The starting design is a 77-residue helical minibinder set against bacterial SsrA-binding protein, the partner of tmRNA in rescuing stalled ribosomes.

The target sequence: MYTNRRAHFEYELLERFEAGISLTGSEVKSIRAGGVDFRDAFARLVNGNVELEGLYIPPYKDATYNNHEPRRTRRLLLHREEIRKLQRSLEQKGLTLVPTKLYAKGRRFKVELAVGRGKKLHDKRASEREREAKREMREA

The starting binder: MSKRTRRLMDQIAEIVSAYVKGKEDEELDYLVEKFFRNGGAKEDYLEAKKLILEEAEKFWNPEDAELVKRLIEELEQ

The two are predicted to dock like this:
């Protein structure tokens, strides 16, 4: 299981969805071997489809001609009613689609998506002040 | 089995596997694995075809539903 830890730091995560992911054989083998990197990954809704961009899946060492492009755009598969719900949610200003997890479910891999609201700088500073205030009380 | 037939069956199985969700889709997943990946009886194919087309029409992105329908038609030629 791979988790996008940056997502939780940068966003308030709201509703979550489970999506299928279209993978090649070399990608499946590579994910099982490890080394997937979520740092640059993001998702967007394009023409009624969800695309996962920037996900790094390392090349599979034993594939030469059939190896995948490590950061290729990958299609995520959701049911039609889920797409409609996402379309409505993402029309709201300040909401974005965030990939949060890549995991195995049986023989399949799935991606968890979340609708996220970006955290404001003020909210981050308030959280920092709360931690500092809490620490100062203990020390008093 | 021909290379063409194997390729078509693999394409269908890949799309269906990506759409399978939850326990409600376990029967479809089982039939896809049994027939499209491992080879099975004609009765299993007919049952799998029915379920795939019903699920695709009901729940899938229309473009993928049309693609799977076309792949099945091509497989049957």
């Amino acid at each position: 299981m791979y988790t996008n830890r940056r997502a939780h730091f940068e966003y308030e995560l709201l509703e979550r969805f489970e999506a299928g992911i279209s993978l090649t054989g070399s990608e499946v083998k590579s994910i099982r071997a490890g080394g997937v990197d979520f740092r640059d990954a993001f998702a967007r809704l394009v023409n009624g489809n969800v695309e996962l961009e920037g996900l790094y899946i390392p090349p599979y060492k034993d594939a030469t001609y059939n190896n995948h492009e490590p950061r290729r755009t990958r299609r995520l598969l959701l049911h039609r009613e889920e797409i409609r719900k996402l379309q409505r949610s993402l029309e709201q200003k300040g909401l974005t689609l965030v990939p949060t997890k890549l995991y195995a479910k049986g023989r399949r891999f799935k991606v968890e998506l979340a609708v996220g609201r970006g955290k404001k700088l003020h909210d981050k500073r308030a959280s920092e002040r709360e931690r500092e205030a809490k620490r100062e009380m203990r020390e008093a | 089995m021909s290379k063409r037939t194997r390729r078509l069956m693999d394409q269908i199985a890949e799309i269906v596997s990506a759409y399978v969700k939850g326990k409600e889709d376990e029967e479809l997943d089982y039939l896809v694995e049994k027939f499209f990946r491992n080879g099975g009886a004609k009765e299993d194919y007919l049952e799998a075809k029915k379920l795939i087309l019903e699920e695709a029409e009901k729940f899938w992105n229309p473009e993928d539903a049309e693609l799977v329908k076309r792949l099945i038609e091509e497989l049957e030629q």

The binder meets the target mainly through two stretches. At the end of its first helix, S17 rests against target R108, while A18 and Y19 lie on target L77. Just beyond them, binder K21 reaches target E18, H79 and E82. The other stretch runs from the end of the third helix through the following loop, where the backbone of binder residues 57 to 60 hydrogen-bonds to target R80. Binder D29, E33 and D64 add salt bridges to target arginines.

All the structures here are computer predictions, and each outcome is calculated from the modelled interface rather than measured. Every step is compared with the incumbent, the best design up to that point.

Step 1 makes the substitution A18→S in the binder's first helix, and the result is a predicted loss. Alanine's methyl group sits against target L77, whereas the serine variant has no reliable placement on the target. A hydroxyl may be costly beside a leucine, which cannot replace its hydrogen bonds to water. The starting design remains the incumbent.

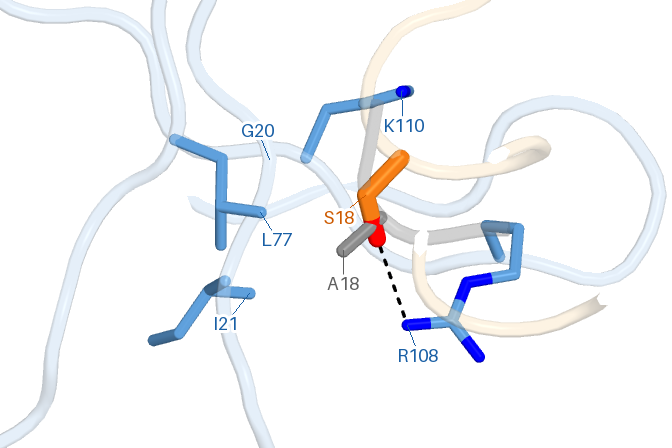
Binder A18→S, with the old side chain in gray, the new one in orange, and target G20, I21, L77, R108 and K110 in blue. The close-ups each come from a single predicted structure, whose polar contacts are dashed; only those that persist from model to model count as bonds in the text.

Step 2 tries N61→V in the loop after the third helix, and computed binding goes up. The asparagine hydrogen-bonds to target N49 and the backbone of G48. Valine gives up those bonds and only brushes target N49, R75, L78, R80 and I83, while binder P62 loses its contact with R80. The contacts alone do not explain the gain, though a small nonpolar side chain may suit the neighbourhood of L78 and I83. V61 is carried forward.

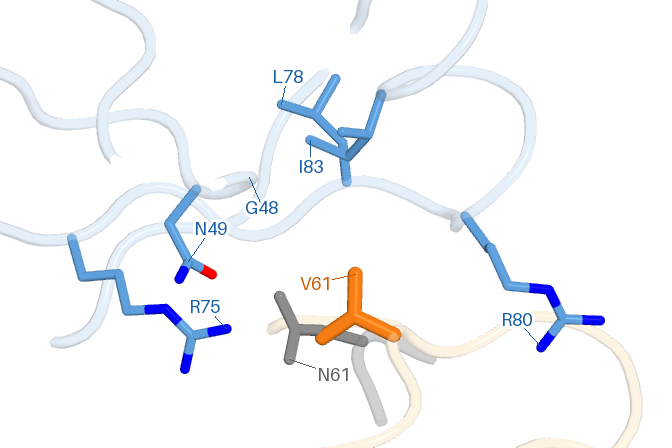
Binder N61→V among target G48, N49, R75, L78, R80 and I83.

Step 3 applies A18→S to the new incumbent, and the variant is predicted to bind much more weakly. Here the alanine nestles against target G20 and L77, and its backbone hydrogen-bonds to target K110. With serine, no dependable bound arrangement emerges, which suggests that this close-fitting spot disfavors a polar group.

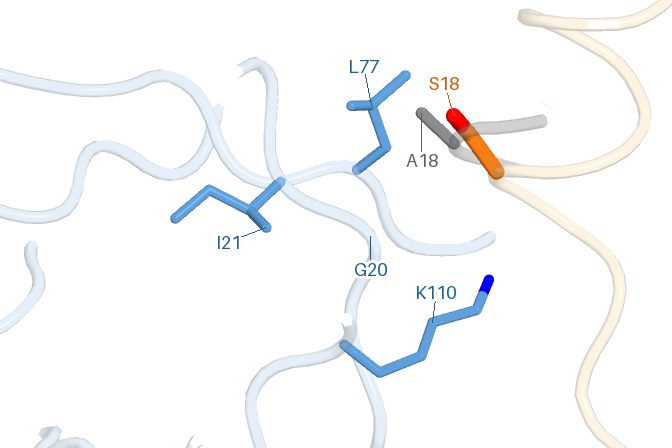
Binder A18→S beside target G20, I21, L77 and K110.

Step 4 combines A18→T with W60→M, for a large predicted loss. In the incumbent, A18 fits against target G20 and L77, and loop residue W60 holds target R80 through its backbone. The variant's position on the target is uncertain. Threonine brings both a hydroxyl and a branch to position 18, making it a plausible cause, but the two substitutions cannot be separated here.

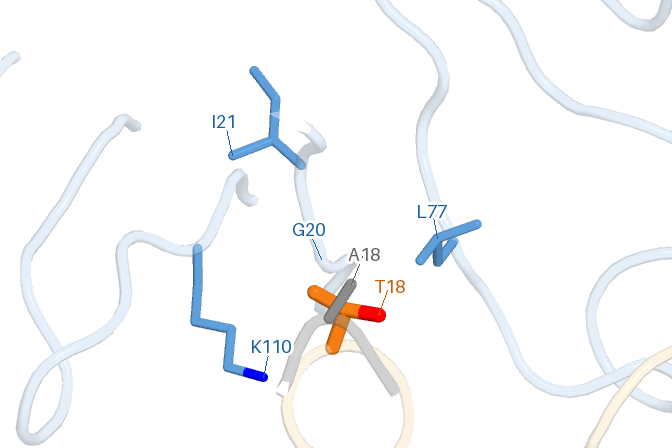
Binder A18→T with target G20, I21, L77 and K110.

Step 5 introduces K21→G in the loop after the first helix, and the modelled interaction gets much weaker. The lysine hydrogen-bonds to the backbone of target E18, lies along H79 and forms a salt bridge with E82. Glycine keeps none of this and merely grazes target K105, R108 and K110. Binder Y19 also loses its backbone hydrogen bond to H79, and a new contact between binder V61 and target R80 does not compensate. Lysine's reach and positive charge appear to help anchor this loop.

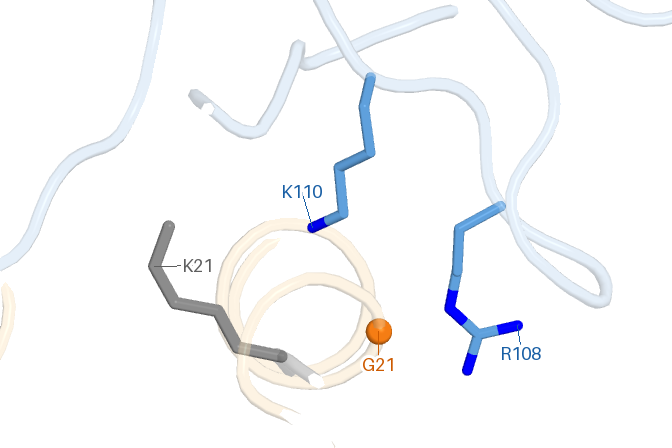
Binder K21→G near target R108 and K110, with the old binder laid onto the new pose.

Step 6 tests D25→T in the second helix, and computed binding stays about the same. Neither aspartate nor threonine keeps a steady contact with the target in this design, so removing the charge probably has little to act on. The incumbent keeps D25.

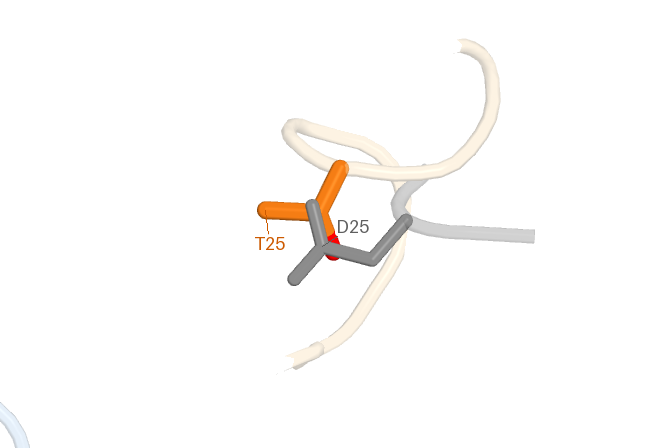
Binder D25→T, with no target residue close enough to be drawn.

Step 7 pairs K21→N with K58→E, which together are predicted to destabilize the complex greatly. The variant cannot be placed with any assurance, so only the old contacts offer clues. Asparagine is shorter than lysine and has no charge to pair with target E82. K58, at the end of the third helix, binds target R80 through its backbone, which glutamate could in principle also do. That casts suspicion on position 21 without clearing the charge reversal.

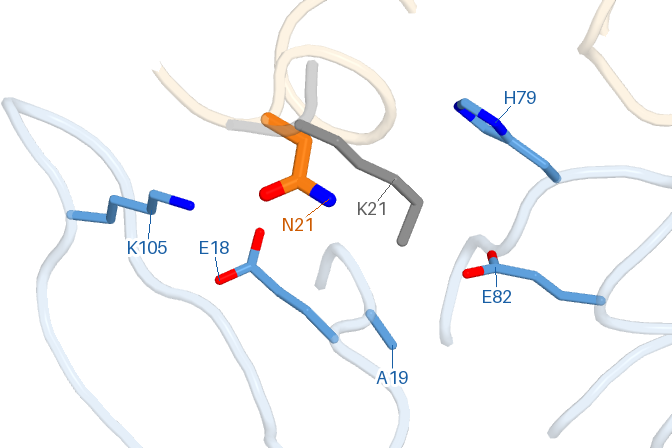
Binder K21→N, laid onto the earlier design's pose, near target E18, A19, H79, E82 and K105.

Step 8 makes K58→R, with essentially no predicted change. Arginine keeps both the positive charge and the backbone hydrogen bond to target R80. A contact made by the main chain can often survive such a conservative swap. K58 stays in the incumbent.

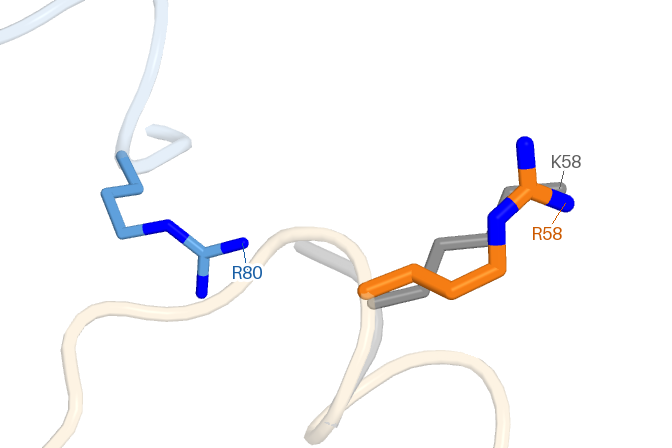
Binder K58→R next to target R80.

Step 9 tries A18→K, and computed binding falls steeply. Alanine's close fit against target G20 and L77 gives way to a complex with no well-defined arrangement. Lysine is probably too long for the space, and it would bring a positive charge near target K110.

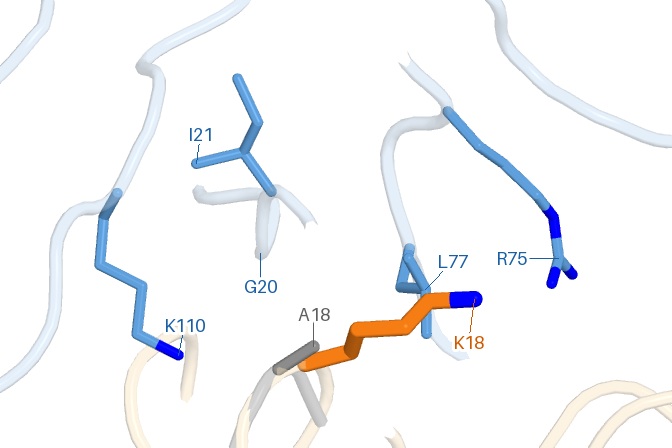
Binder A18→K, laid onto the earlier design's pose, with target G20, I21, R75, L77 and K110.

Step 10 puts V61→E into the incumbent, and the predicted loss is large. Valine makes only glancing contacts, yet replacing it leaves the binder without a convincing placement. Target R75 and R80 might seem to invite a glutamate, but L78 and I83 border the same spot. The cost of pulling a carboxylate out of water there may outweigh any attraction.

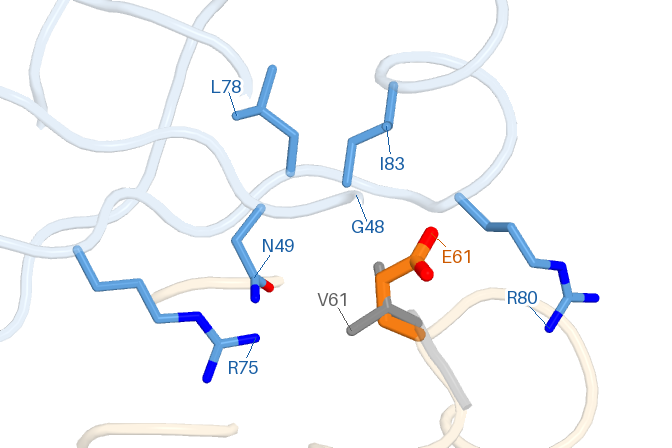
Binder V61→E among target G48, N49, R75, L78, R80 and I83.

Step 11 joins K21→G to A41→S, and the design is predicted to bind far more weakly. It has no trustworthy bound structure. Binder A41 sits in a loop with no lasting target contact, while K21 engages target E18, H79 and E82. Step 5 suggests that removing the lysine is enough to explain the result, and the serine evidently does not rescue it.

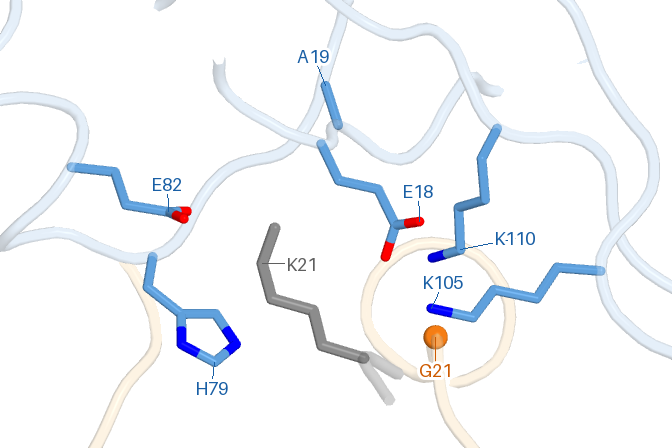
Binder K21→G with target E18, A19, H79, E82, K105 and K110.

Step 12 makes W60→N, and the modelled interaction gets stronger. For all its size, the tryptophan contributes only a backbone hydrogen bond to target R80. Asparagine's side chain hydrogen-bonds to the backbone of target L76 and L78, its own backbone pairs with that of L78, and it tucks against L77, L78 and I83. A small amide that both donates and accepts hydrogen bonds seems well matched to the edge of this target strand.

The neighbouring contacts shift too. Binder K58 takes over from F59 in leaning on target H79 and pairing backbone to backbone with R80, and binder E55 gains a hydrogen bond to H79. N60 joins V61 in the incumbent.

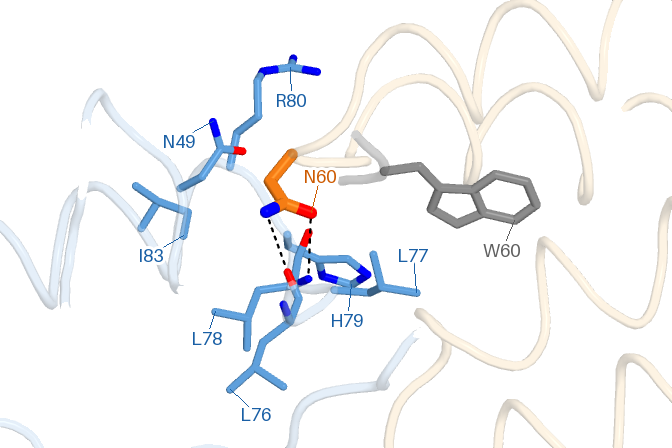
Binder W60→N along target L76, L77, L78, H79, R80 and I83, with the old binder laid onto the new pose.

Step 13 brings in S17→W and E57→H, and computed binding goes down sharply. In the incumbent, S17 fits against target R107 and R108 with its backbone bonded to K110, while E57 uses its backbone to hold target R80. How the variant would sit is unresolved. Tryptophan may crowd the first helix away from the target, though the histidine in the third helix could also contribute.

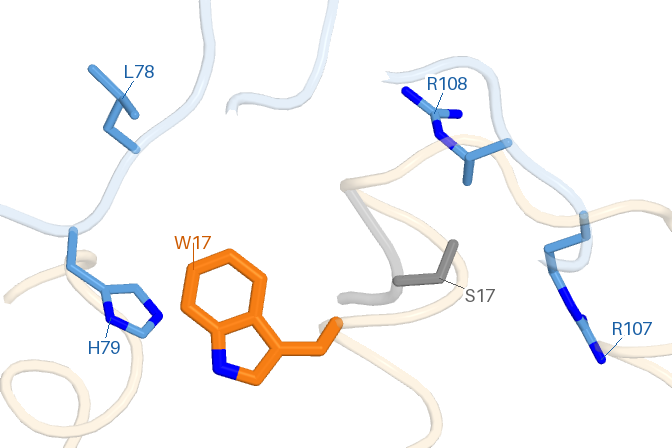
Binder S17→W, laid onto the earlier design's pose, near target L78, H79, R107 and R108.

Step 14 combines S17→W with N60→M, and the pair is predicted to destabilize the complex severely. Again no reliable placement emerges. Tryptophan adds bulk beside target R107 and R108, and methionine lacks the amide that bonds to the backbone of target L76 and L78. Both main contact regions change at once, so either could be responsible.

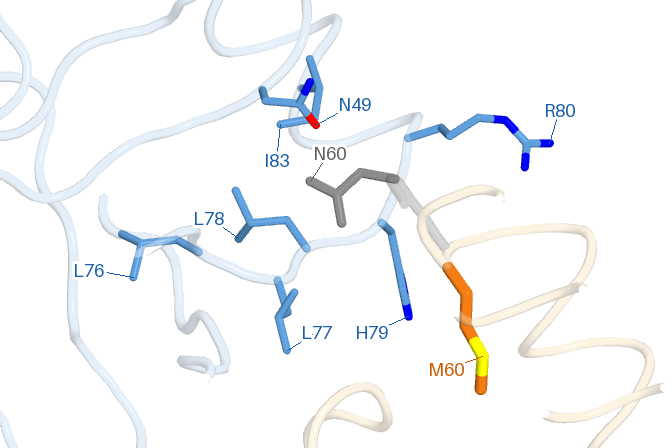
Binder N60→M, laid onto the earlier design's pose, beside target L76, L77, L78, H79, R80 and I83.

Step 15 tests N60→V alone, giving a large predicted loss. Valine still lies against target L78 and I83 and keeps the backbone pairing with L78. Gone are the side-chain hydrogen bonds to the backbone of L76 and L78, along with the contact with L77. This is the clearest sign that asparagine's value lies in its amide, since a nonpolar residue of similar size does not stand in for it.

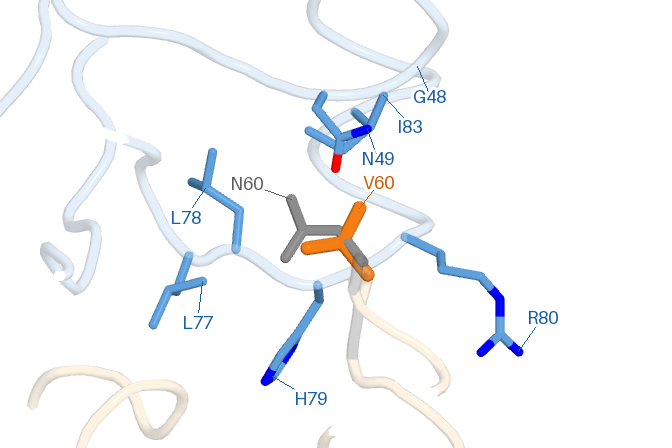
Binder N60→V with target N49, L77, L78, H79, R80 and I83.

Step 16 pairs D25→T with R37→K, both in the second helix, and the design is predicted to bind much more tightly. D25 by now skims target K105, G106 and R107, and threonine settles against K105, perhaps using its methyl group on the lysine's hydrocarbon stem. Neither arginine nor lysine at position 37 holds a steady target contact. Elsewhere, binder D10 gains a salt bridge with target R107, the backbone of binder E14 bonds to target R108, and binder E55 rests on target H79.

These scattered gains suggest a subtle reseating of the binder. D25→T alone made no clear difference in step 6, but that was before N60, and R37→K is never tested by itself, so neither earns sole credit. Both are carried forward.

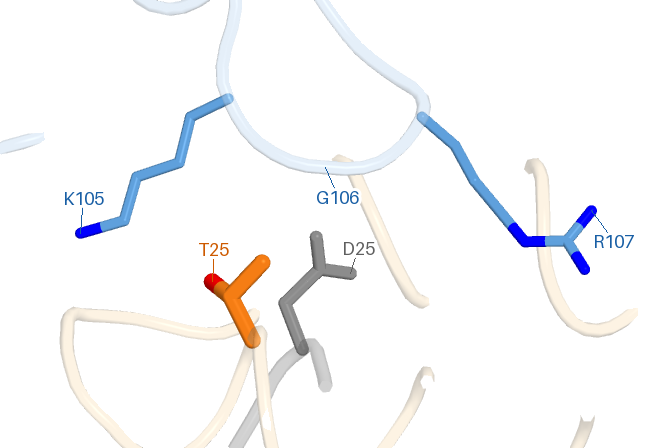
Binder D25→T beside target K105, G106 and R107.

Step 17 tries A18→V, and the modelled interaction gets weaker. Valine keeps the contacts with target L77 and R108 and the backbone hydrogen bond to K110. It still touches target G20, but alanine's backbone pairing with that residue disappears, and binder N60 loses its bond to target L76. The extra methyl groups probably prop the two backbones apart. A18 stays.

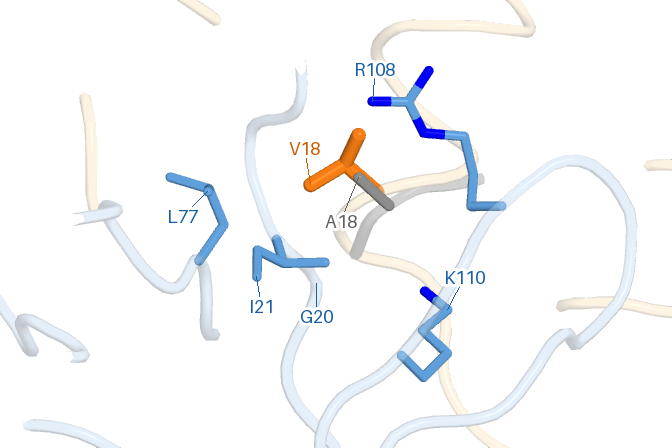
Binder A18→V with target G20, I21, L77, R108 and K110.

The best design overall is the one from step 16. It carries D25→T, R37→K, W60→N and N61→V, and is predicted to bind far more tightly than the starting design.

Its sequence: MSKRTRRLMDQIAEIVSAYVKGKETEELDYLVEKFFKNGGAKEDYLEAKKLILEEAEKFNVPEDAELVKRLIEELEQ

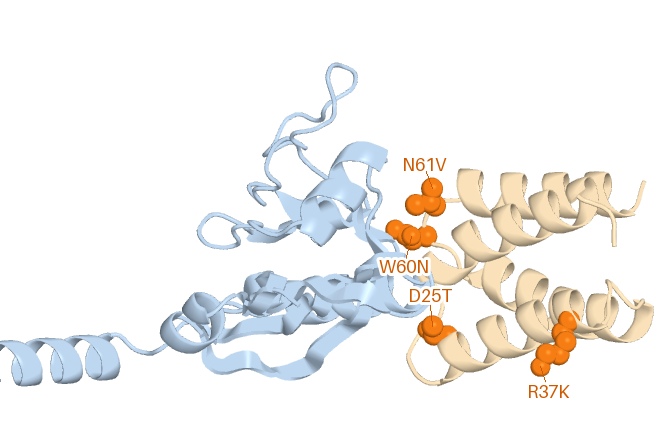
The whole final complex, with the target in pale blue, the binder in pale orange, and the side chains that differ from the start as orange spheres.

For this target, the predictions favor a binder that comes close enough to hydrogen-bond with the backbone of its strands. At binder position 18, that means alanine against target G20 and L77: serine, valine and lysine each lower computed binding. At position 60 it means asparagine, whose amide reaches the backbone of target L76 and L78 as tryptophan and valine do not. Position 21 is best left as lysine, long enough to lie along target H79 and charged to pair with E82. At position 61, nonpolar valine is favored over asparagine, and strongly over glutamate.

Around those positions, the predictions support T25 and K37 as a pair, and accept either lysine or arginine at position 58. They also lean toward keeping a small serine at 17, although tryptophan was only tried there alongside other substitutions. The changes they most clearly disfavor are adding bulk or polarity at 18, removing the lysine at 21, giving up the amide at 60, and placing a negative charge at 61, however inviting the target's nearby arginines look.